# Fitting a minibinder to a Streptomyces DUF6415 protein

This site poses a mixed chemical problem. Its helices, loops and short strand present oily side chains alongside charged ones and backbone groups that need hydrogen bonds. A binder has to cover the oily surface while giving partners to the polar groups it takes away from water.

The target is a DUF6415 family natural product biosynthesis protein from Streptomyces niveus, possibly a single domain of it: MSAARIPAQPDAGPGHATGWPPERPVRRLSSVTGTSQRPVAQWQPPVEAAVLARMADLLRQVIPMEQIVDDIGDVLSNQDPRPAEFADIAERLRADVARLITIAGSDRKARSDIQARLRVERARALSAQTLPELSPETLEADCRQSVGYLRRLANAADDLLEHLAEIGIVKRVA

The starting design is an 81-residue minibinder: SSYYERLSPPEKEVLDLAFYLMDRYENKGYFTKEALRRLAEILEEVIDLMGETIGDDPEAQAVFKKIKRFYEKVRKEVEAQ

Folding the sequences together gives this model.
């Protein structure tokens, strides 16, 4: 299964709450343009690269659900997705559904919760459907069917996510 | 900051990921209970390692303080479960 990738490099846009990574380097660093391509470790004594790589891998495995919320919201907005986006959106929503189903299946409380099971069943069934082919002869109707499918899939993901939050399996922090 | 630019690539990657997660946490992201528990455990290891290795550079200490503060928030959330 191809897991959704967490960005390895965060975007340092304006107003970044954490201030990391710094958006602009300090000016005084202009003198380092001739610096070696092999920077020395700052943490001393040096930590083995394998240890740091393992820590990075563990941090990557902590997946925030923000992408799932964003994917759902993008589809359920007042603006329909464009036909060029249909396949990409479906792929993302199906991956999101798969992740939510995995979360529900890994928790004893969710496995025994009838409402969670019903929402999993609905989300799985919708995720298994295929996106309609777009035909030039019926393009407008095909696009309406595709948008309808995407919105039903997003609603199923949203209903499952909300229920998992209601029963305490996921947490909206802060 | 000049501290960020001095970090080796493996050091940068650990901190980039920790701050990425901090940003998502502070912007009211959703986490599973298990993800928060794992995050608290990993951050504790990062903090232990940094406390022994980062030295007295004020910029390094400021970064370390932010990560310790993040860990305390996550730990409290895990304990409230």
């Amino acid at each position: 299964m191809s897991a959704a990738r967490i960005p390895a490099q965060p975007d340092a846009g304006p107003g970044h709450a954490t201030g990391w990574p710094p958006e602009r380097p300090v000016r005084r660093l202009s003198s380092v343009t001739g610096t070696s391509q092999r920077p020395v470790a700052q943490w001393q004594p040096p930590v083995e690269a394998a240890v740091l790589a393992r820590m990075a891998d563990l941090l990557r495995q902590v997946i925030p659900m923000e992408q799932i919320v964003d994917d759902i919201g993008d589809v359920l907005s007042n603006q329909d997705p464009r036909p060029a986006e249909f396949a990409d959106i479906a792929e993302r929503l199906r991956a999101d559904v798969a992740r939510l189903i995995t979360i529900a299946g890994s928790d004893r409380k969710a496995r025994s919760d009838i409402q969670a099971r019903l929402r999993v069943e609905r989300a799985r069934a919708l995720s298994a459907q295929t996106l309609p082919e777009l035909s030039p002869e019926t393009l407008e109707a095909d696009c309406r069917q595709s948008v309808g499918y995407l919105r039903r899939l997003a609603n199923a993901a949203d209903d499952l996510l909300e229920h998992l939050a209601e029963i305490g399996i996921v947490k909206r922090v802060a | 900051s000049s501290y960020y630019e001095r970090l080796s690539p493996p050091e940068k990657e650990v901190l980039d990921l920790a701050f990425y997660l901090m940003d998502r946490y502070e912007n009211k992201g959703y986490f599973t209970k298990e993800a928060l528990r794992r995050l608290a455990e990993i951050l504790e290891e990062v903090i232990d390692l940094m406390g022994e290795t980062i030295g007295d550079d004020p910029e390094a200490q400021a970064v370390f303080k932010k990560i310790k503060r993040f860990y305390e928030k996550v730990r409290k959330e895990v304990e409230a479960q």

All structures and binding outcomes here are computed predictions, not measurements. Each candidate is built on the best design so far, called the reference, and compared with it. Substituted residues belong to the binder, and the residues they contact belong to the target.

## Y30W, E44L and A80S

Binder strand residue Y30 lies against target M65, V69, V170 and R172. E44 in helix 3 and A80 in helix 4 have no lasting contacts. What is the predicted net effect of Y30W, E44L and A80S?

Result: A net gain in predicted binding, and this candidate becomes the reference. W30 additionally reaches L161, A165 and K171, S80 grazes K171, and L44 stays out of contact. The larger ring plausibly covers more nonpolar surface, though its contribution is not isolated.

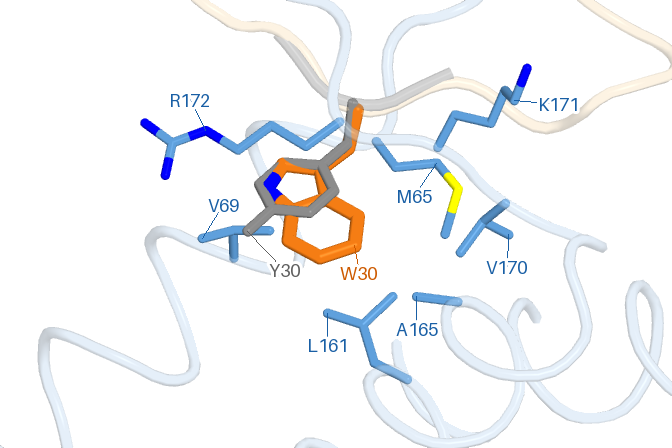
Y30W near target M65, L161 and A165, with the old side chain gray, the new one orange and target residues blue. Dashes in these pictures mark polar contacts in a single prediction; only those that persist from model to model count as bonds in the text.

## K28R and A35H

Loop residue K28 makes a backbone hydrogen bond to R172, and A35 in helix 3 grazes V62. Is the candidate with K28R and A35H predicted to bind more tightly or more loosely?

Result: More loosely, as modelled. R28 rests on R172 and A174 without that bond, and H35 meets V62. The extra bulk may displace the binder, which loses contacts with target L52 and A56.

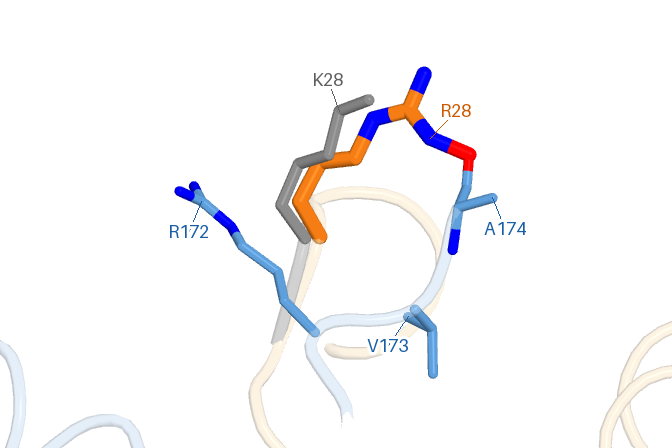
K28R beside target R172, V173 and A174.

## K33L, L39M and E77R

In helix 3, K33 bonds backbone to backbone with I169, and L39 touches V62. E77 in helix 4 contacts V173 and forms a salt bridge with K171. Are K33L, L39M and E77R expected to make the binder stickier?

Result: No, it is predicted to be less sticky. L33 and M39 keep their contacts, but R77 loses the bridge. Reversing the charge beside a target lysine is the likely cost.

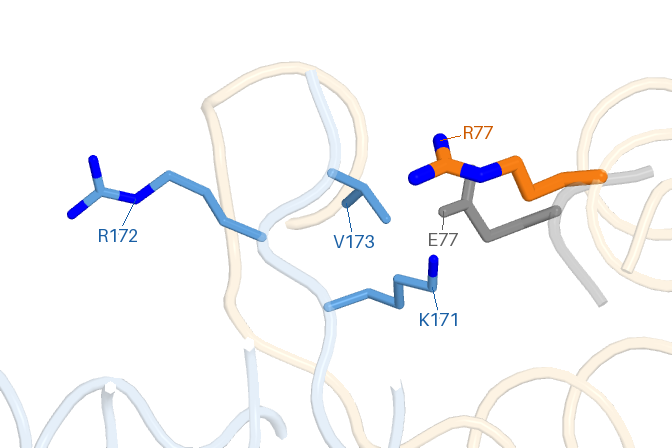
E77R beside target K171, R172 and V173.

## R24K and L49V

R24 in helix 2 touches P64 and pairs with E66, while L49 in helix 3 touches M55. How would R24K and L49V change modelled engagement?

Result: They strengthen predicted engagement, and both are carried forward. K24 keeps the same partners, V49 adds V47, and binder Y20 now meets target P64. The smaller side chains may let the helices settle better.

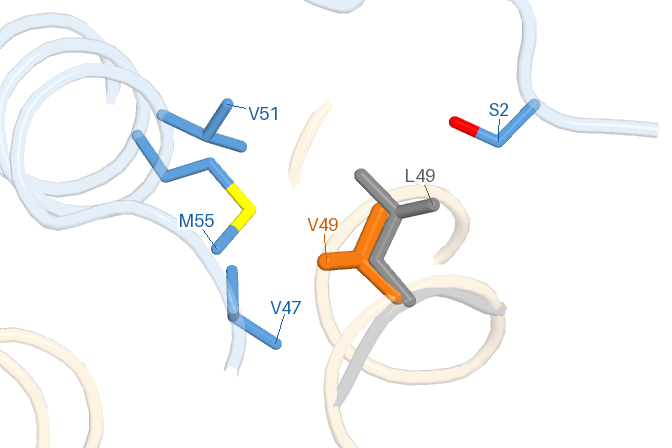
L49V among target V47, V51 and M55.

## L17V and A35M

L17 in helix 2 covers A56, L59 and R60, while A35 just reaches V62. What happens to computed binding with L17V and A35M?

Result: Predicted binding gets much weaker. V17 loses A56, and M35 meets M65 as binder W30 stops packing there. Valine may be too short, and methionine may crowd the tryptophan.

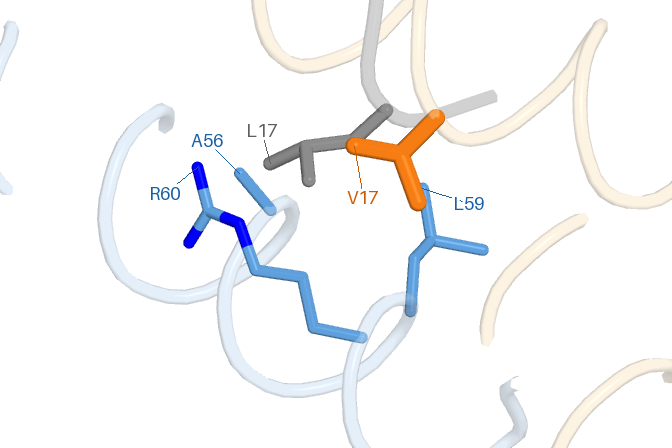
L17V facing target A56, L59 and R60.

## K24R, Y25F and W30Y

K24 contacts P64 and E66, its helix neighbour Y25 touches V173, and W30 covers the patch around V69 while bonding to the M65 backbone. Are K24R, Y25F and W30Y expected to hurt the interaction?

Result: Yes, the predicted harm is large. R24 pairs with E66 and D70 but leaves P64, F25 keeps V173, and Y30 bonds to R172 but loses M65. The new polar contacts apparently cannot repay lost packing around target P64 and M65.

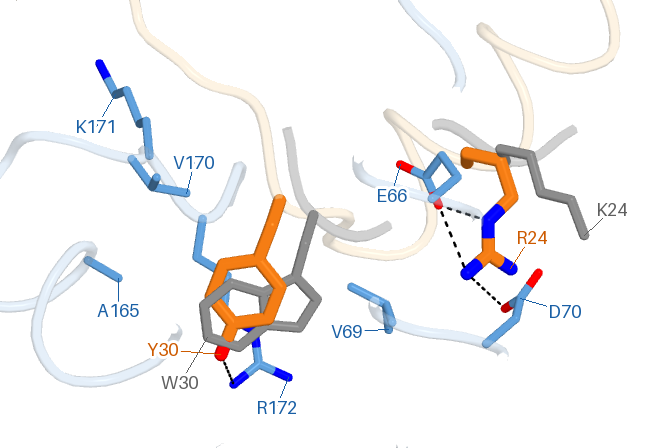
W30Y and K24R near target E66, V69, D70 and R172.

## E11W, L17Q and T32L

In helix 2, E11 touches L52, and L17 spans A56, L59 and R60. Strand residue T32 rests on I103. What net effect is predicted for E11W, L17Q and T32L?

Result: A net loss in predicted binding. W11 adds W43 and P45, L32 keeps I103, and Q17 loses A56. A polar amide probably suits this oily helix face less well than leucine.

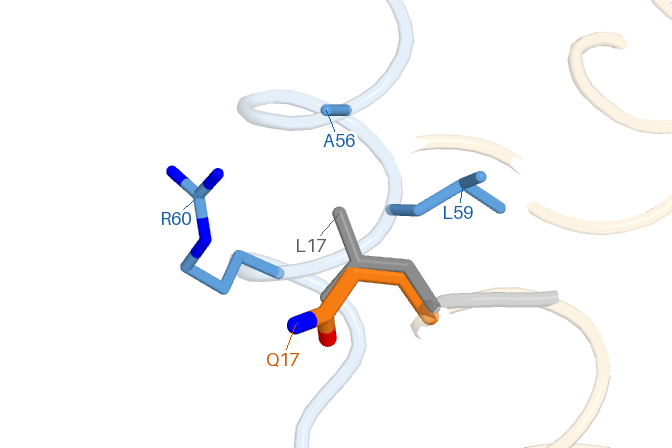
L17Q facing target A56, L59 and R60.

## W30A, T32W and I42L

W30 covers the V69 patch, T32 touches I103, and I42 in helix 3 meets M55, L58 and L59. Do W30A, T32W and I42L tighten or loosen modelled binding?

Result: Predicted binding is far looser. A30 retains only packing against M65, W32 gains no new partner, and L42 trades L58 and L59 for R54. Uncovering nonpolar surface in both regions is the likely cause.

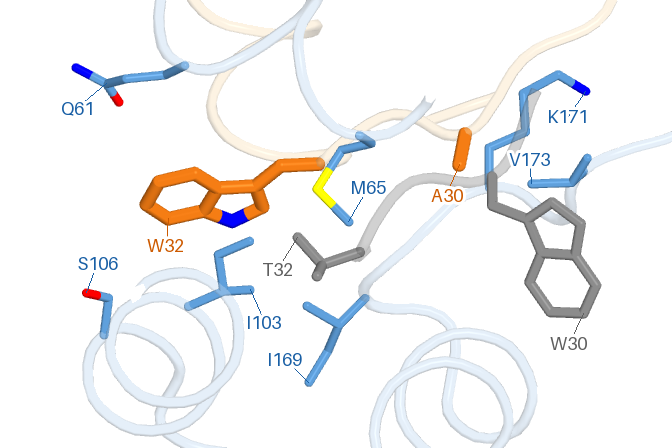
W30A and T32W near target M65, I103 and I169.

## W30F, F31Y and V49Y

W30 bonds to the M65 backbone, strand neighbour F31 touches V62, P64 and V173, and V49 meets V47 and M55. Are W30F, F31Y and V49Y expected to add stickiness?

Result: No, the candidate is predicted to be much less sticky. F30 keeps its packing partners but loses that bond, Y31 leaves P64 and bonds to E66, and Y49 trades V47 for L52. Binder K33 also loses its bond to target I169, suggesting a poorly seated strand.

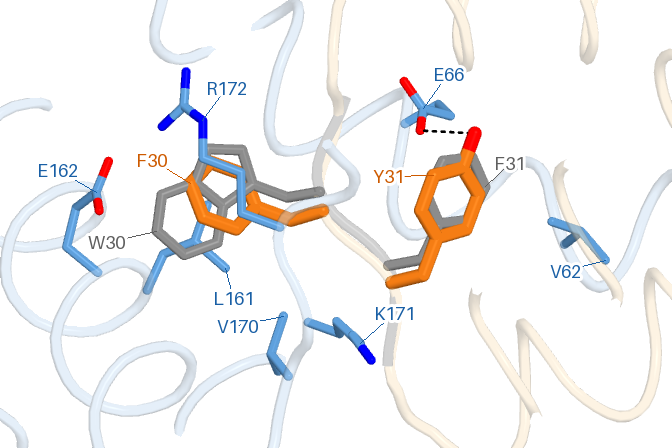
W30F and F31Y near target V62, E66, L161 and V170.

## K24E and W30Y

K24 forms a salt bridge with E66, and W30 reaches across to L161 and A165. How would K24E and W30Y change computed engagement?

Result: They greatly weaken predicted engagement. E24 sits close to the equally negative E66, while Y30 bonds to R172 but loses A165. Charge repulsion and the smaller ring may both contribute.

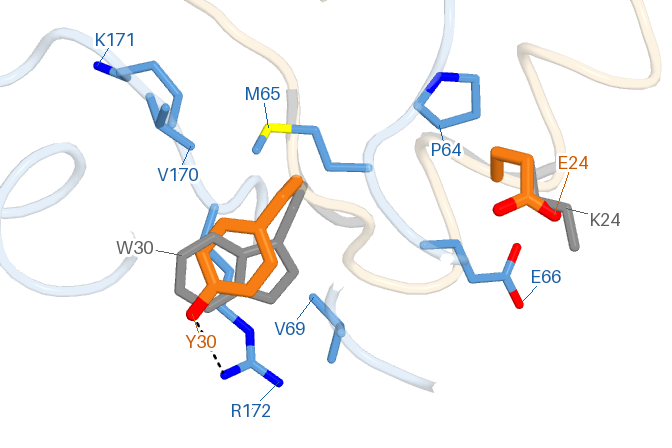
W30Y and K24E near target M65, E66 and R172.

## A18Y, L21V and E77Q

In helix 2, A18 grazes L59, and L21 covers L59, V62 and P64. E77 pairs with K171. What happens to modelled binding with A18Y, L21V and E77Q?

Result: Predicted binding falls sharply. Y18 still only brushes L59, V21 exchanges L59 and P64 for I63, and neutral Q77 cannot form the salt bridge. Both packing and charge attraction seem to suffer.

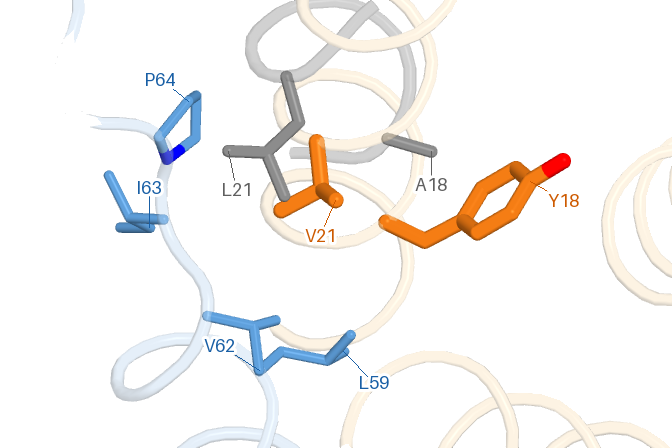
L21V and A18Y near target L59, V62, I63 and P64.

## Y20H and T32V

Y20 in helix 2 lies against P64, and T32 against I103. Are Y20H and T32V predicted to hurt the interaction?

Result: Yes, severely, in the prediction. H20 moves to I63, V32 adds M65, and binder L21 and F31 also leave target P64. Aromatic rings often stack well on proline, and the smaller, more polar histidine may not sustain that arrangement.

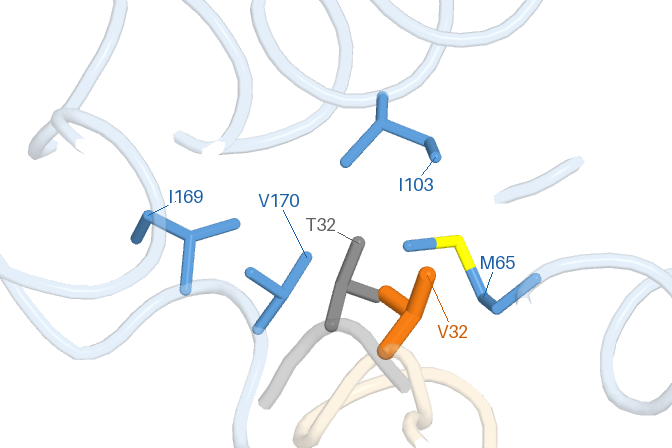
T32V among target M65, I103, I169 and V170.

## Y25F, T32S and S80A

Y25 touches V173, T32 touches I103, and S80 brushes K171. What is the computed net effect of Y25F, T32S and S80A?

Result: A net loss in predicted binding. F25 and S32 keep their partners, while A80 and binder Q81 lose target K171. These small contact changes do not clearly explain the outcome.

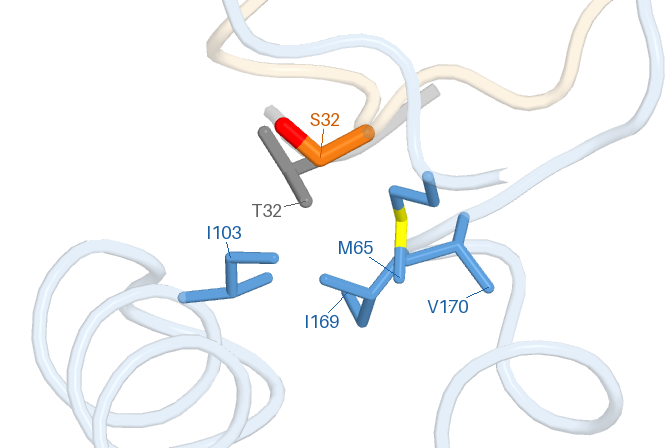
T32S among target M65, I103, I169 and V170.

## E11P and L44I

E11, near the start of helix 2, touches L52, while L44 has no lasting partner. With E11P and L44I, is binding predicted to be tighter or looser?

Result: Neither; predicted binding is about the same, and the reference stays. P11 keeps L52 and adds P45, while I44 remains out of contact. Proline is often tolerated in a helix's first turn, which may apply here.

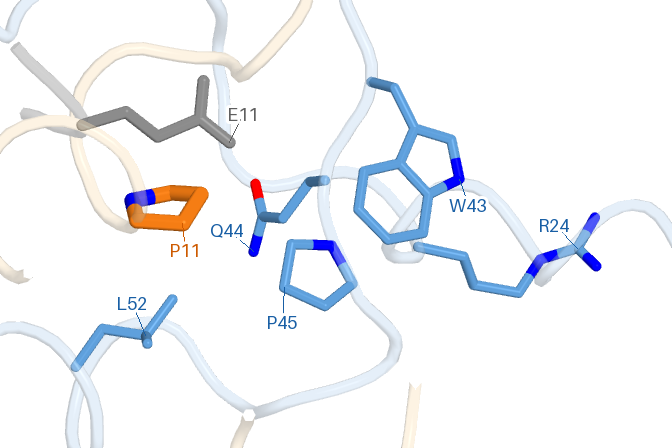
E11P near target W43, P45 and L52.

## Y20M, L36F and E45D

Y20 rests on P64. In helix 3, L36 touches K171 and V173, and E45 touches M55. Are Y20M, L36F and E45D expected to make the binder stickier?

Result: No, far less sticky, as modelled. M20 moves to I63, F36 only skims V62, and the shorter D45 loses steady contact. The new shapes apparently fit poorly on the surfaces the old ones cover.

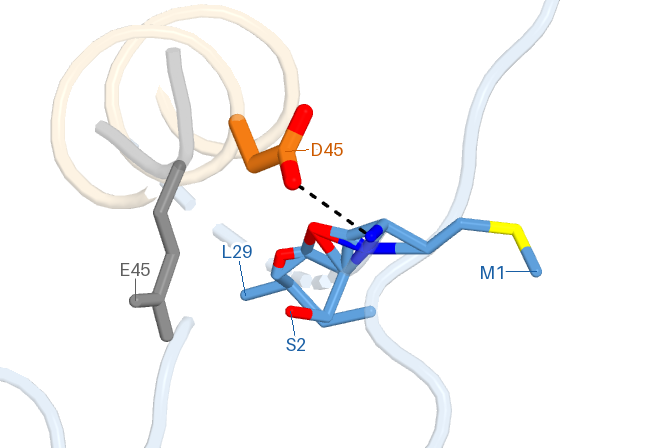
E45D with target M1, S2 and L29.

## Y20F, K28N and E45H

Y20 contacts P64, K28 contacts A174, and E45 contacts M55. How would Y20F, K28N and E45H alter modelled engagement?

Result: They weaken predicted engagement. F20 and H45 keep their partners, N28 only brushes the target's tail, and binder I42 leaves target M55. The contacts reveal no clear cause.

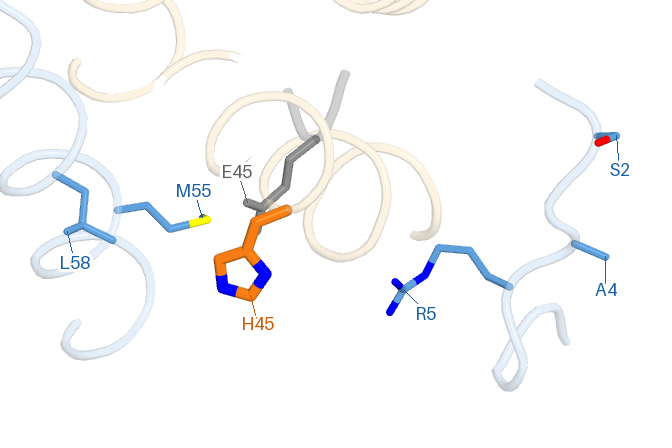
E45H near target R5, M55 and L58.

## F31Y, T32Q and E45Y

F31 sits among V62, P64 and V173, T32 touches I103, and E45 touches M55. What happens to computed binding with F31Y, T32Q and E45Y?

Result: Predicted binding becomes much weaker. Y31 loses V62, although Q32 adds a hydrogen bond to S106 and Y45 keeps M55. Both candidates carrying Y31 lose a nonpolar partner there, so its hydroxyl may be hard to accommodate.

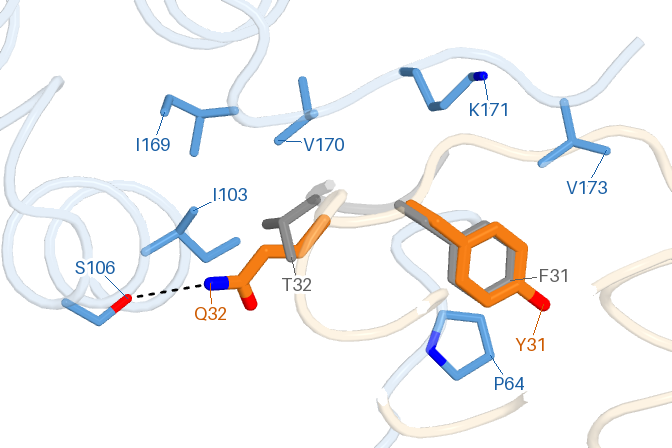
F31Y and T32Q near target P64, I103, S106 and V173.

## A18I, K28G and K33R

A18 grazes L59, K28 touches A174, and K33 pairs with D107 while bonding to the I169 backbone. Are A18I, K28G and K33R expected to hurt the interaction?

Result: No, they are predicted to help, and all are carried forward. I18 settles against L59, while G28 only brushes A174. R33 keeps both interactions, adds a bond to the G168 backbone and lies against I169. Fuller packing and arginine's extra hydrogen bonding may share the credit.

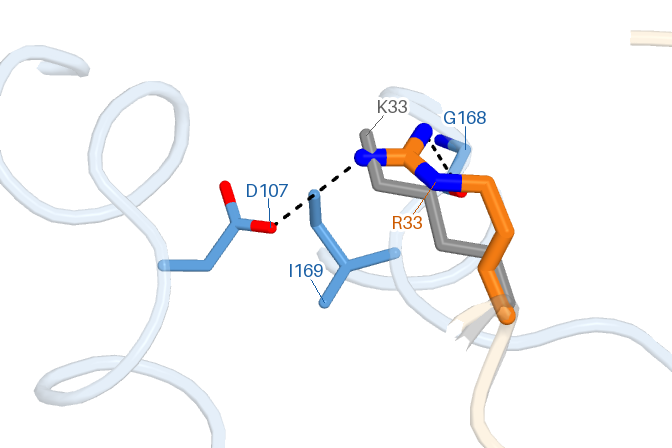
K33R beside target D107, G168 and I169.

## What this target wants from a binder

The best design carries A18I, R24K, K28G, Y30W, K33R, E44L, L49V and A80S. It is predicted to bind far better than the start, with a confidently modelled interface.

Its sequence is: SSYYERLSPPEKEVLDLIFYLMDKYENGGWFTREALRRLAEILLEVIDVMGETIGDDPEAQAVFKKIKRFYEKVRKEVESQ

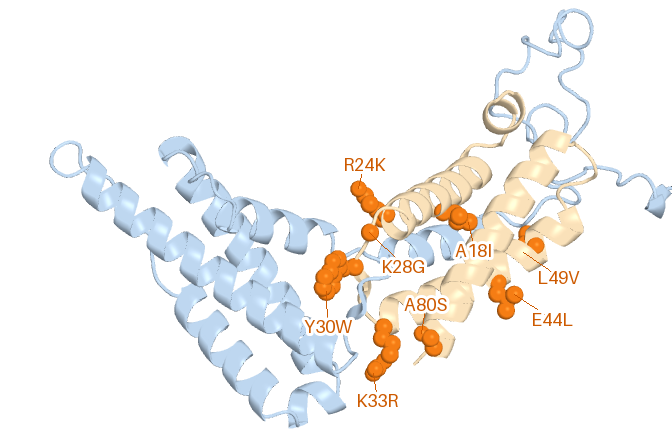
The final complex, with the target pale blue, the binder pale orange and side chains that differ from the start as orange spheres.

Substitutions come in groups and the pose shifts each time, so preferences at single positions remain inferences.

On the binder's strand, the predictions favor tryptophan at 30, covering target V69, L161, A165 and V170, and phenylalanine at 31, against target V62, P64 and V173. Backbone hydrogen bonds to target M65, I169, K171 and V173 align this region.

Along the binder's helices, they favor well-fitted hydrophobic side chains: L17 and I18 on target L59, Y20 and L21 on target P64, I42 on target L58 and L59, and compact V49 on target V47 and M55. Around this packing they favor complementary charges, pairing binder K24, R33 and E77 with target E66, D107 and K171, respectively. Binder positions 11 and 44 appear to allow some variation.

The predictions disfavor candidates that shrink binder W30 or L21, replace L17, Y20 or T32, add a hydroxyl to F31, enlarge A35, or reverse the charge at 24 or 77. Many of the largest predicted losses come with less packing on target P64, even where new hydrogen bonds or salt bridges form.